Engineer: The target is a head-tail connector protein from Dubosiella: MTPDEKYLDLLKSDLQRSGRNDQDEYLQELIEAAKEEIKGYGVKYTDSSDYTSVLVSYASFLFRSRAEMNYDRTMPRHLDRRIKQMIWKQVRDDE

The starting binder is a nanobody: DVQLVESGGGSVQAGGSLRLSCAASGRVSDFAILAWFRQAPGKEREFVVAIFRRDGTISYADSVKGRFTISVDNAKDTVYLQMNSLKPEDTAVYYCAANKVVPDSDDVYFYWGLGTQVTVSS

This is the structural model for those sequences.
Amino acid sequence: MTPDEKYLDLLKSDLQRSGRNDQDEYLQELIEAAKEEIKGYGVKYTDSSDYTSVLVSYASFLFRSRAEMNYDRTMPRHLDRRIKQMIWKQVRDDE
Amino acid sequence: DVQLVESGGGSVQAGGSLRLSCAASGRVSDFAILAWFRQAPGKEREFVVAIFRRDGTISYADSVKGRFTISVDNAKDTVYLQMNSLKPEDTAVYYCAANKVVPDSDDVYFYWGLGTQVTVSS
């Protein structure tokens, strides 16, 4: 299973859409958008469980925001904190 | 190729203040994160404070909240750390750090200064 196939499956599970395939292209676009947003905060991509959890949470946030037509773009505080904590780990480990 | 150079370290009595500077050879606006870390002898390097350029938020370690302030002068490409109410526990080498997002790549480059010593006497 490729990382992108894993991300799609986990995102569907988080959205309670496991076994549905009617929105796969849209969900993949949200995953790519989430990767770009997370990278914009300075997070290096890794194939780790920590990054995967943040990515799926961010993509789920994007899905719910757009489904509710809520474009205020304020992410949940716990997600914001997790992104920033992941950055600290990456900066510390890169030394 | 970016270089970060810290200055402003020194010795001070407990309760005193110091202001550290970190001069970048490139544009500070190109970094996603601008941060300070510190390392005391025999301890792991620890996070002090960072500015996230994407949203402008600042995150402080609990041990320095209310005493330390980070700021950025974009015109001078310099990051500052104002340290007030200094304690002996703040004694450490302070490092400026930054990262730069690479366009069209999964990669992110990290940059570190060589550090500046801060010593707080009781």

Which site are we discussing?

Analyst: It takes in helical target residues between K35 and Y41 and between D80 and V91, plus loop residues G42 to Y45 and D94. Numbering is sequential along each chain, without an antibody scheme. All structures and binding changes here are computed by a model, and none is measured. The starting design, our first running best, has no reliable placement on the target.

Engineer: Do A50K and R54M together, both in the binder's CDR2, leave binding intact?

Analyst: No, they are predicted to impair it. One change puts a long, positive side chain where a methyl group was, and the other removes a positive charge. Neither design docks convincingly, so contacts cannot tell us which matters.

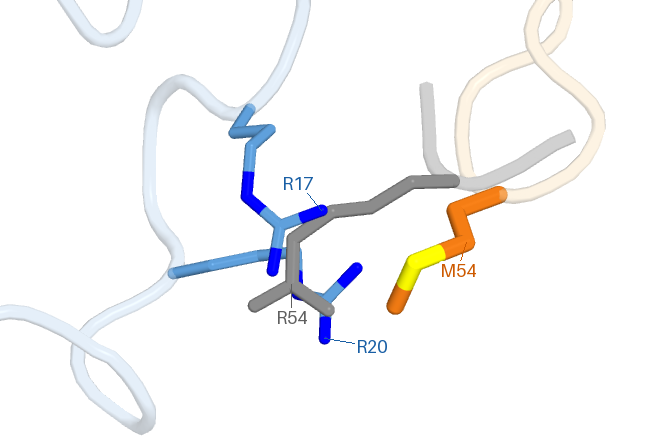
R54M near target R17 and R20, with the old binder laid onto the new pose, the old side chain gray, the new one orange and target residues blue. The close-ups each come from a single predicted structure, whose polar contacts are dashed; the text counts only contacts that most of the models share.

Engineer: Does D107W, in CDR3, retain, exceed or fall short of the running best's binding?

Analyst: It falls short in the prediction. A small acid becomes a bulky aromatic, but the placement is uncertain before and after, leaving the cause open.

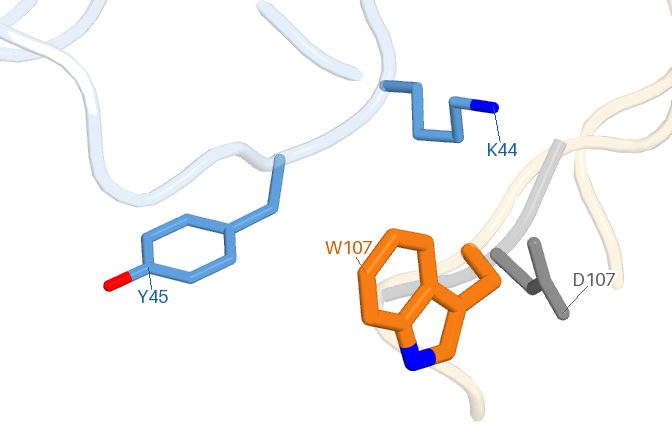
D107W with target K44 and Y45.

Engineer: Is binding diminished by D106E, next door?

Analyst: No, predicted binding is undiminished. Glutamate keeps the negative charge and adds a methylene. The binder still has no settled position, and the change is not kept.

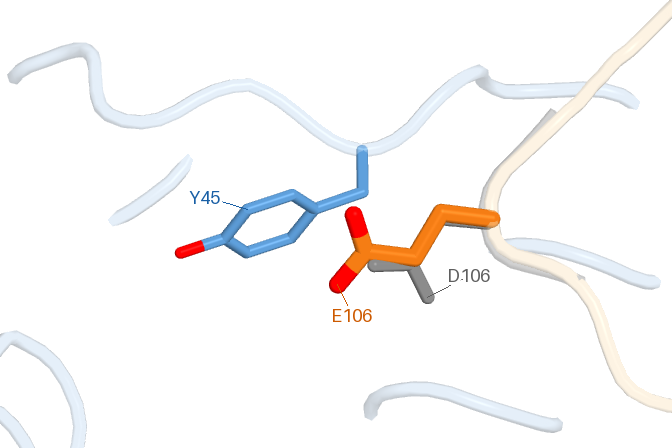
D106E with target Y45.

Engineer: Can I order V101A with F110D, both in CDR3, without worrying about losing binding?

Analyst: No, binding is expected to drop. Both remove hydrophobic surface, and F110D adds a charge. Losing that surface could be the cost, though there are no trustworthy contacts to confirm it.

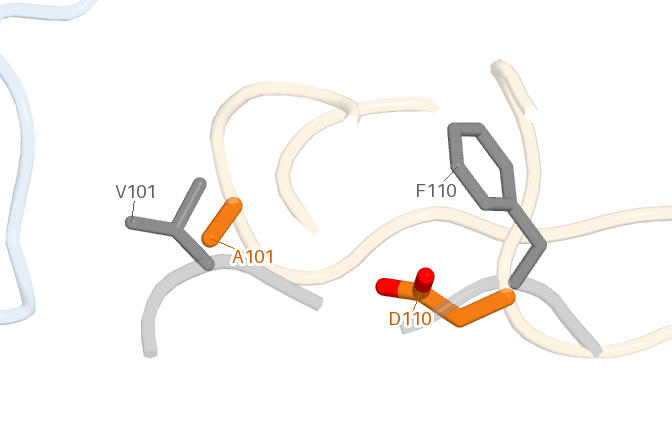
V101A and F110D, with the old binder laid onto the new pose and no target residue close enough to draw.

Engineer: Will the target be bound less tightly after D55E in CDR2 and V108I in CDR3?

Analyst: Yes, less tightly, the model predicts. Each side chain grows by a carbon while keeping its character. With the docking unresolved, the loss cannot be assigned to either.

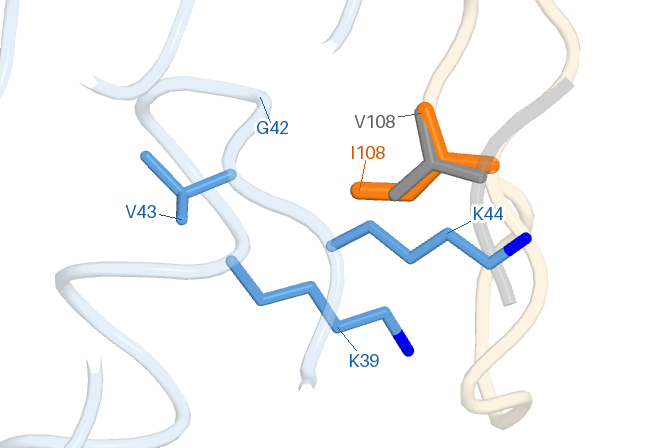
V108I with target K39, G42, V43 and K44.

Engineer: Is N99H, at the start of CDR3, an improvement over the running best?

Analyst: No, it is a predicted step backward. A compact amide becomes a larger ring with different hydrogen-bonding geometry. No dependable interface shows whether that is the reason.

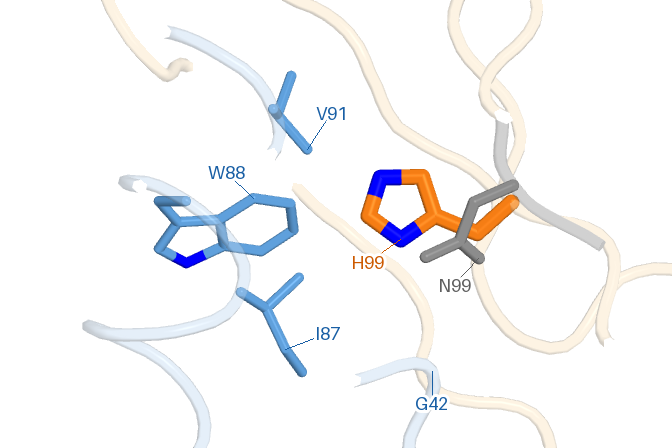
N99H with target G42, I87, W88 and V91.

Engineer: Does I33S, in CDR1, leave binding intact?

Analyst: Yes, predicted binding is essentially untouched, although a hydrophobic side chain becomes small and polar. A tie between poorly placed designs says little about what the position needs. I33 stays.

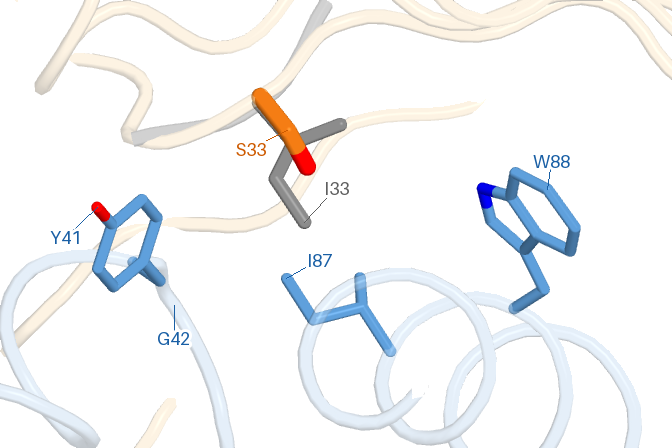
I33S with target Y41, G42, I87 and W88.

Engineer: How does S105A with F110L, both in CDR3, compare with the running best?

Analyst: Its computed binding falls short. The binder loses a hydroxyl at 105 and trades an aromatic ring for an aliphatic branch at 110. The placement remains doubtful, and the effects cannot be separated.

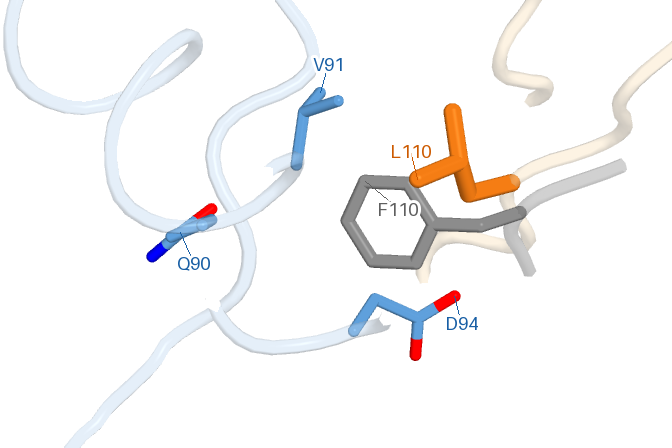
F110L with target Q90, V91 and D94.

Engineer: Is binding diminished in the CDR2 variant D55T?

Analyst: Yes, diminished in the prediction. Threonine removes the negative charge and branches near the backbone. Both variants replacing D55 fare worse, hinting that aspartate suits the position, though neither offers reliable contacts.

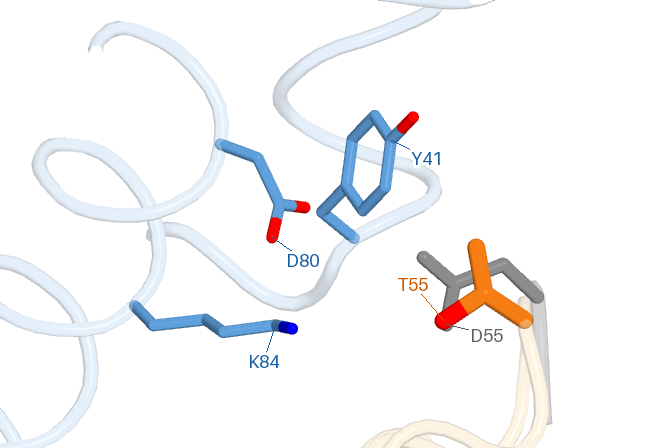
D55T with target Y41, D80 and K84.

Engineer: Can I order R53L, also in CDR2, without losing binding?

Analyst: Yes, binding is expected to hold steady. Trading a positive charge for a hydrophobic side chain leaves the docking unresolved. The starting design remains the running best.

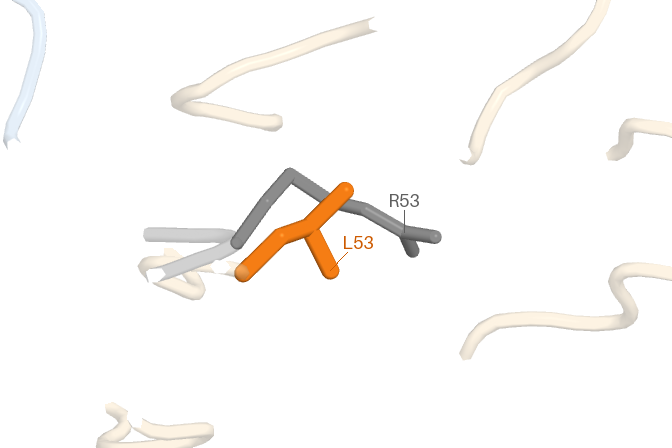
R53L, with no target residue close enough to draw.

Engineer: Will the target be bound less tightly after F110V in CDR3?

Analyst: No, more tightly, according to the model. The binder now takes a definite position, with V110 resting against target V91 and D94. A compact hydrophobic side chain plausibly fits beside V91 more easily than the phenyl ring. Aspartate and leucine here came with other changes, so their losses don't isolate this position. F110V is carried forward.

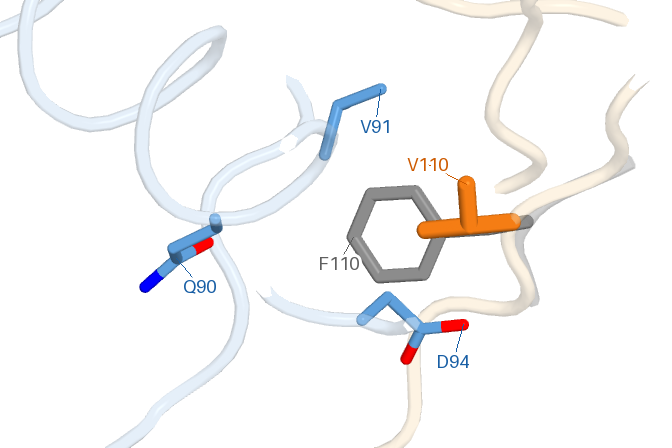
F110V with target Q90, V91 and D94.

Engineer: Is D106L, in CDR3, an improvement over that running best?

Analyst: Yes, a predicted improvement. D106 lay against target Y45. L106 keeps that contact, reaches target K35 and makes a backbone-to-backbone hydrogen bond with Y45. Elsewhere, binder R54 gains a hydrogen bond to the backbone of target E37, and binder D107 a salt bridge with target K44.

Leucine probably suits the tyrosine ring and lysine's hydrocarbon stem better than an acid does, consistent with glutamate bringing no gain earlier. D106L is kept.

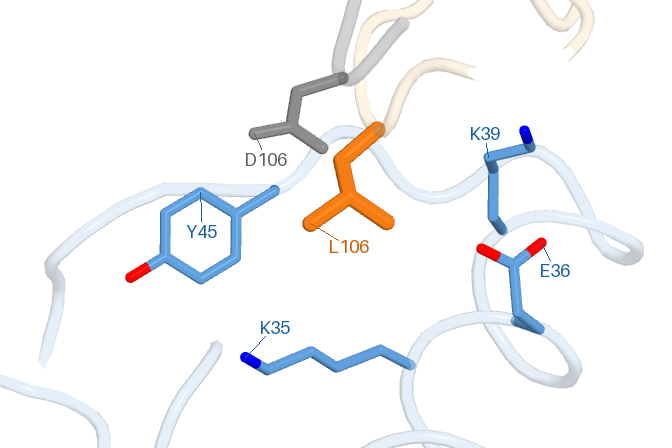
D106L with target K35, E36, K39 and Y45.

Engineer: Do V102D and V108E, both in CDR3, leave binding intact?

Analyst: No, they severely impair predicted binding. V102 was hydrogen-bonding through its backbone to target K39, and V108 lay against target K44. With the acids, the binder loses its defined placement. Nearby lysines might seem to invite negative charge, but the valines may be needed for loop shape or nonpolar contact. Either change could be responsible.

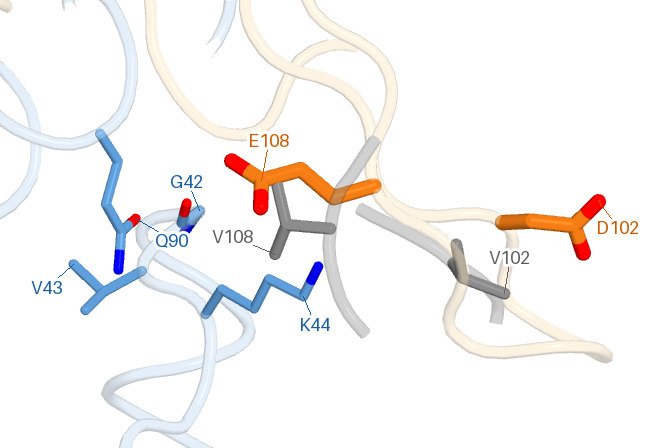
V102D and V108E with target G42, V43, K44 and Q90.

Engineer: Does F52S in CDR2 with L106V in CDR3 retain, exceed or fall short of the running best's binding?

Analyst: It falls far short in the prediction, with no credible docking left. F52 covered target K84 and I87, while L106 met target K35 and Y45. Serine discards the ring and valine shortens the reach, so the pair probably strips hydrophobic contact from separate parts of the site. Their individual costs are unknown.

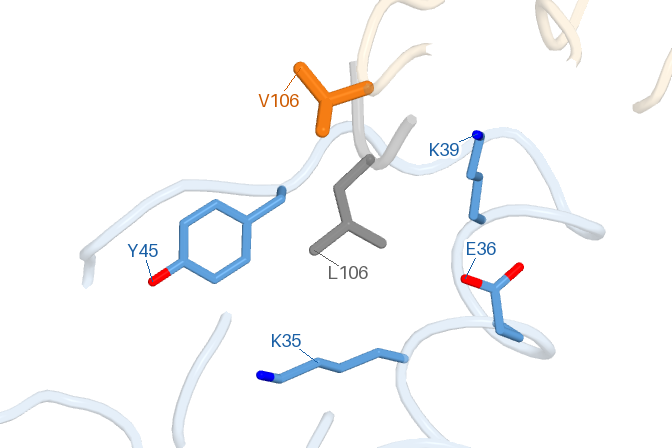
L106V with target K35, E36, K39 and Y45.

Engineer: Is binding diminished by I33V in CDR1 with V101P in CDR3?

Analyst: No, predicted binding is enhanced. V33 touches target I87 and W88 as isoleucine did, and P101 touches target K39 as valine did. The differences lie elsewhere: binder A35, A50 and F52 gain contact with target W88, while binder F37 loses target R92 and binder N99 loses target V91.

The smaller V33 may let W88 settle closer, and proline may stiffen CDR3, but neither change can take the credit alone. Both join the running best.

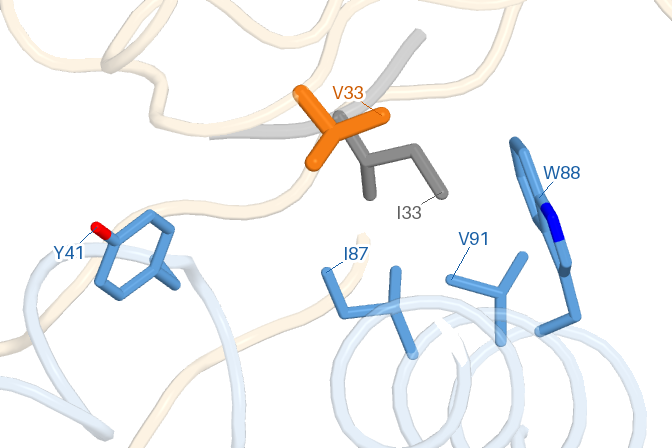
I33V with target Y41, I87, W88 and V91.

Engineer: Can I order D104Y, in CDR3, without worrying about binding?

Analyst: No, the model expects binding to drop. Aspartate and tyrosine both only graze target K39, so the ring gains little, while binder V33 and A35 lose contact with target W88. A change at the edge may shift how the whole binder sits. D104 stays.

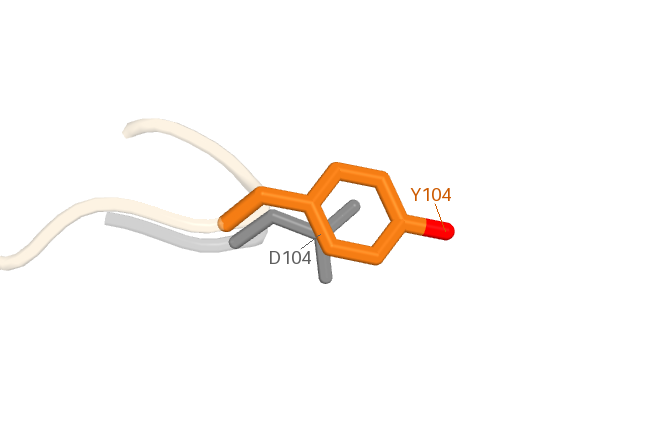
D104Y, with no target residue close enough to draw.

Engineer: Will the target be bound less tightly after P101Y in CDR3?

Analyst: Yes, much less tightly in the prediction. P101 sat against target K39, and with tyrosine the binder has no dependable placement. Valine also allowed that contact, so excess bulk is a plausible cause, perhaps along with losing proline's rigidity. P101 stays.

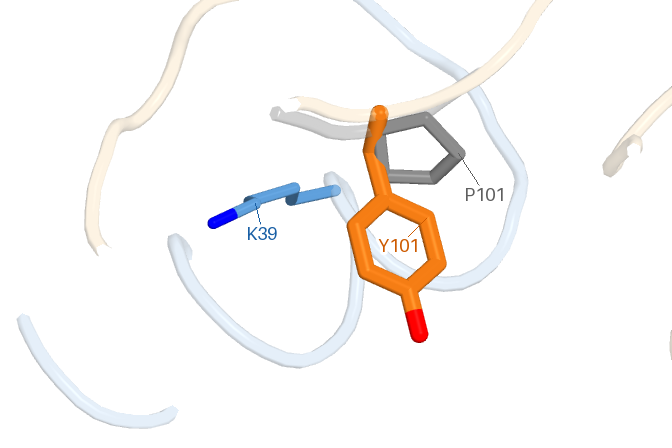
P101Y with target K39.

Engineer: Is K100R with Y109K, both in CDR3, an improvement over the running best?

Analyst: No, predicted binding is on par. Neither position touches the target consistently, before or after, which probably explains why an added positive charge and a lost ring matter so little. The pair is not kept.

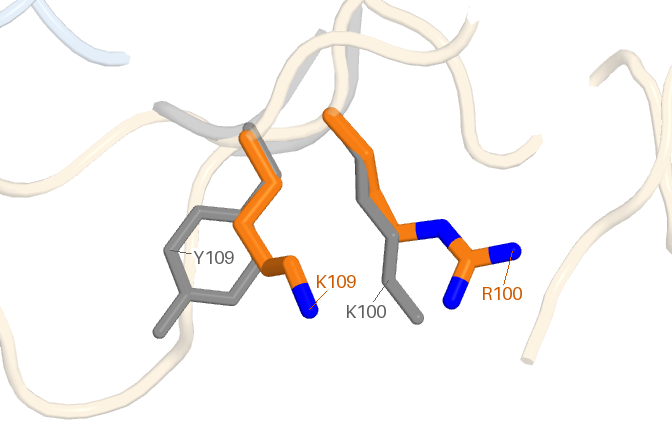
K100R and Y109K, with no target residue close enough to draw.

Engineer: Does S105Y, in CDR3, leave binding intact?

Analyst: No, it is predicted to impair binding. Both serine and tyrosine make a backbone hydrogen bond to target K39, so the contacts don't explain the loss. Serine may simply suit the loop's shape better, and it stays.

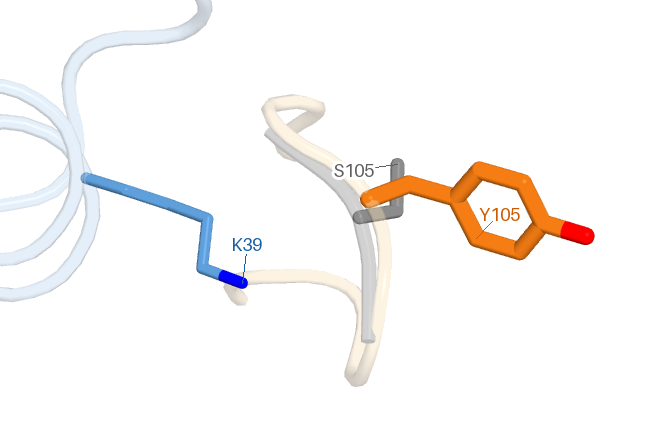
S105Y with target K39.

Engineer: Which design is best overall?

Analyst: The one carrying I33V, V101P, D106L and F110V. Its interface is confidently modelled, and its predicted binding is far better than the start's: DVQLVESGGGSVQAGGSLRLSCAASGRVSDFAVLAWFRQAPGKEREFVVAIFRRDGTISYADSVKGRFTISVDNAKDTVYLQMNSLKPEDTAVYYCAANKPVPDSLDVYVYWGLGTQVTVSS

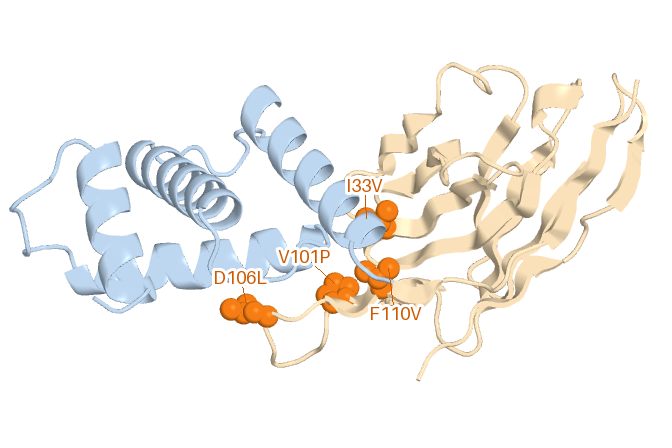
The whole final complex, with the target pale blue, the binder pale orange and side chains that differ from the start as orange spheres.

Engineer: What does this target want from a binder?

Analyst: The predictions favor a hydrophobic cradle for target W88, formed by binder V33, A35, A50 and F52 with framework F37 and F47. V33 and F52 also cover target I87. Target V91 meets binder F37, W112 and V110, where compact valine does better than phenylalanine.

Along target K35 to Y45, they favor a CDR3 that combines backbone hydrogen bonds with modest nonpolar side chains. Binder L106 lies against target K35 and Y45 and pairs with Y45's backbone. Binder P101 touches target K39, to which V102 and S105 hydrogen-bond through their backbones. Binder N99 bonds to the backbone of target G42, and D107 and V108 rest against target K44.

CDR2 supplies complementary charges. Binder R54 forms a salt bridge with target E37, and binder D55 forms one with target K84, despite the like charge of target D80 nearby. Binder T57 also hydrogen-bonds to K84. These contacts might explain some early losses, though those variants had no reliable placement.

The predictions argue against tyrosine at binder 101, 104 or 105, acids at 102 and 108 together, and shrinking 52 and 106 together. On weaker evidence, they also disfavor D55T, N99H and D107W. Whether any of these designs really binds remains unknown.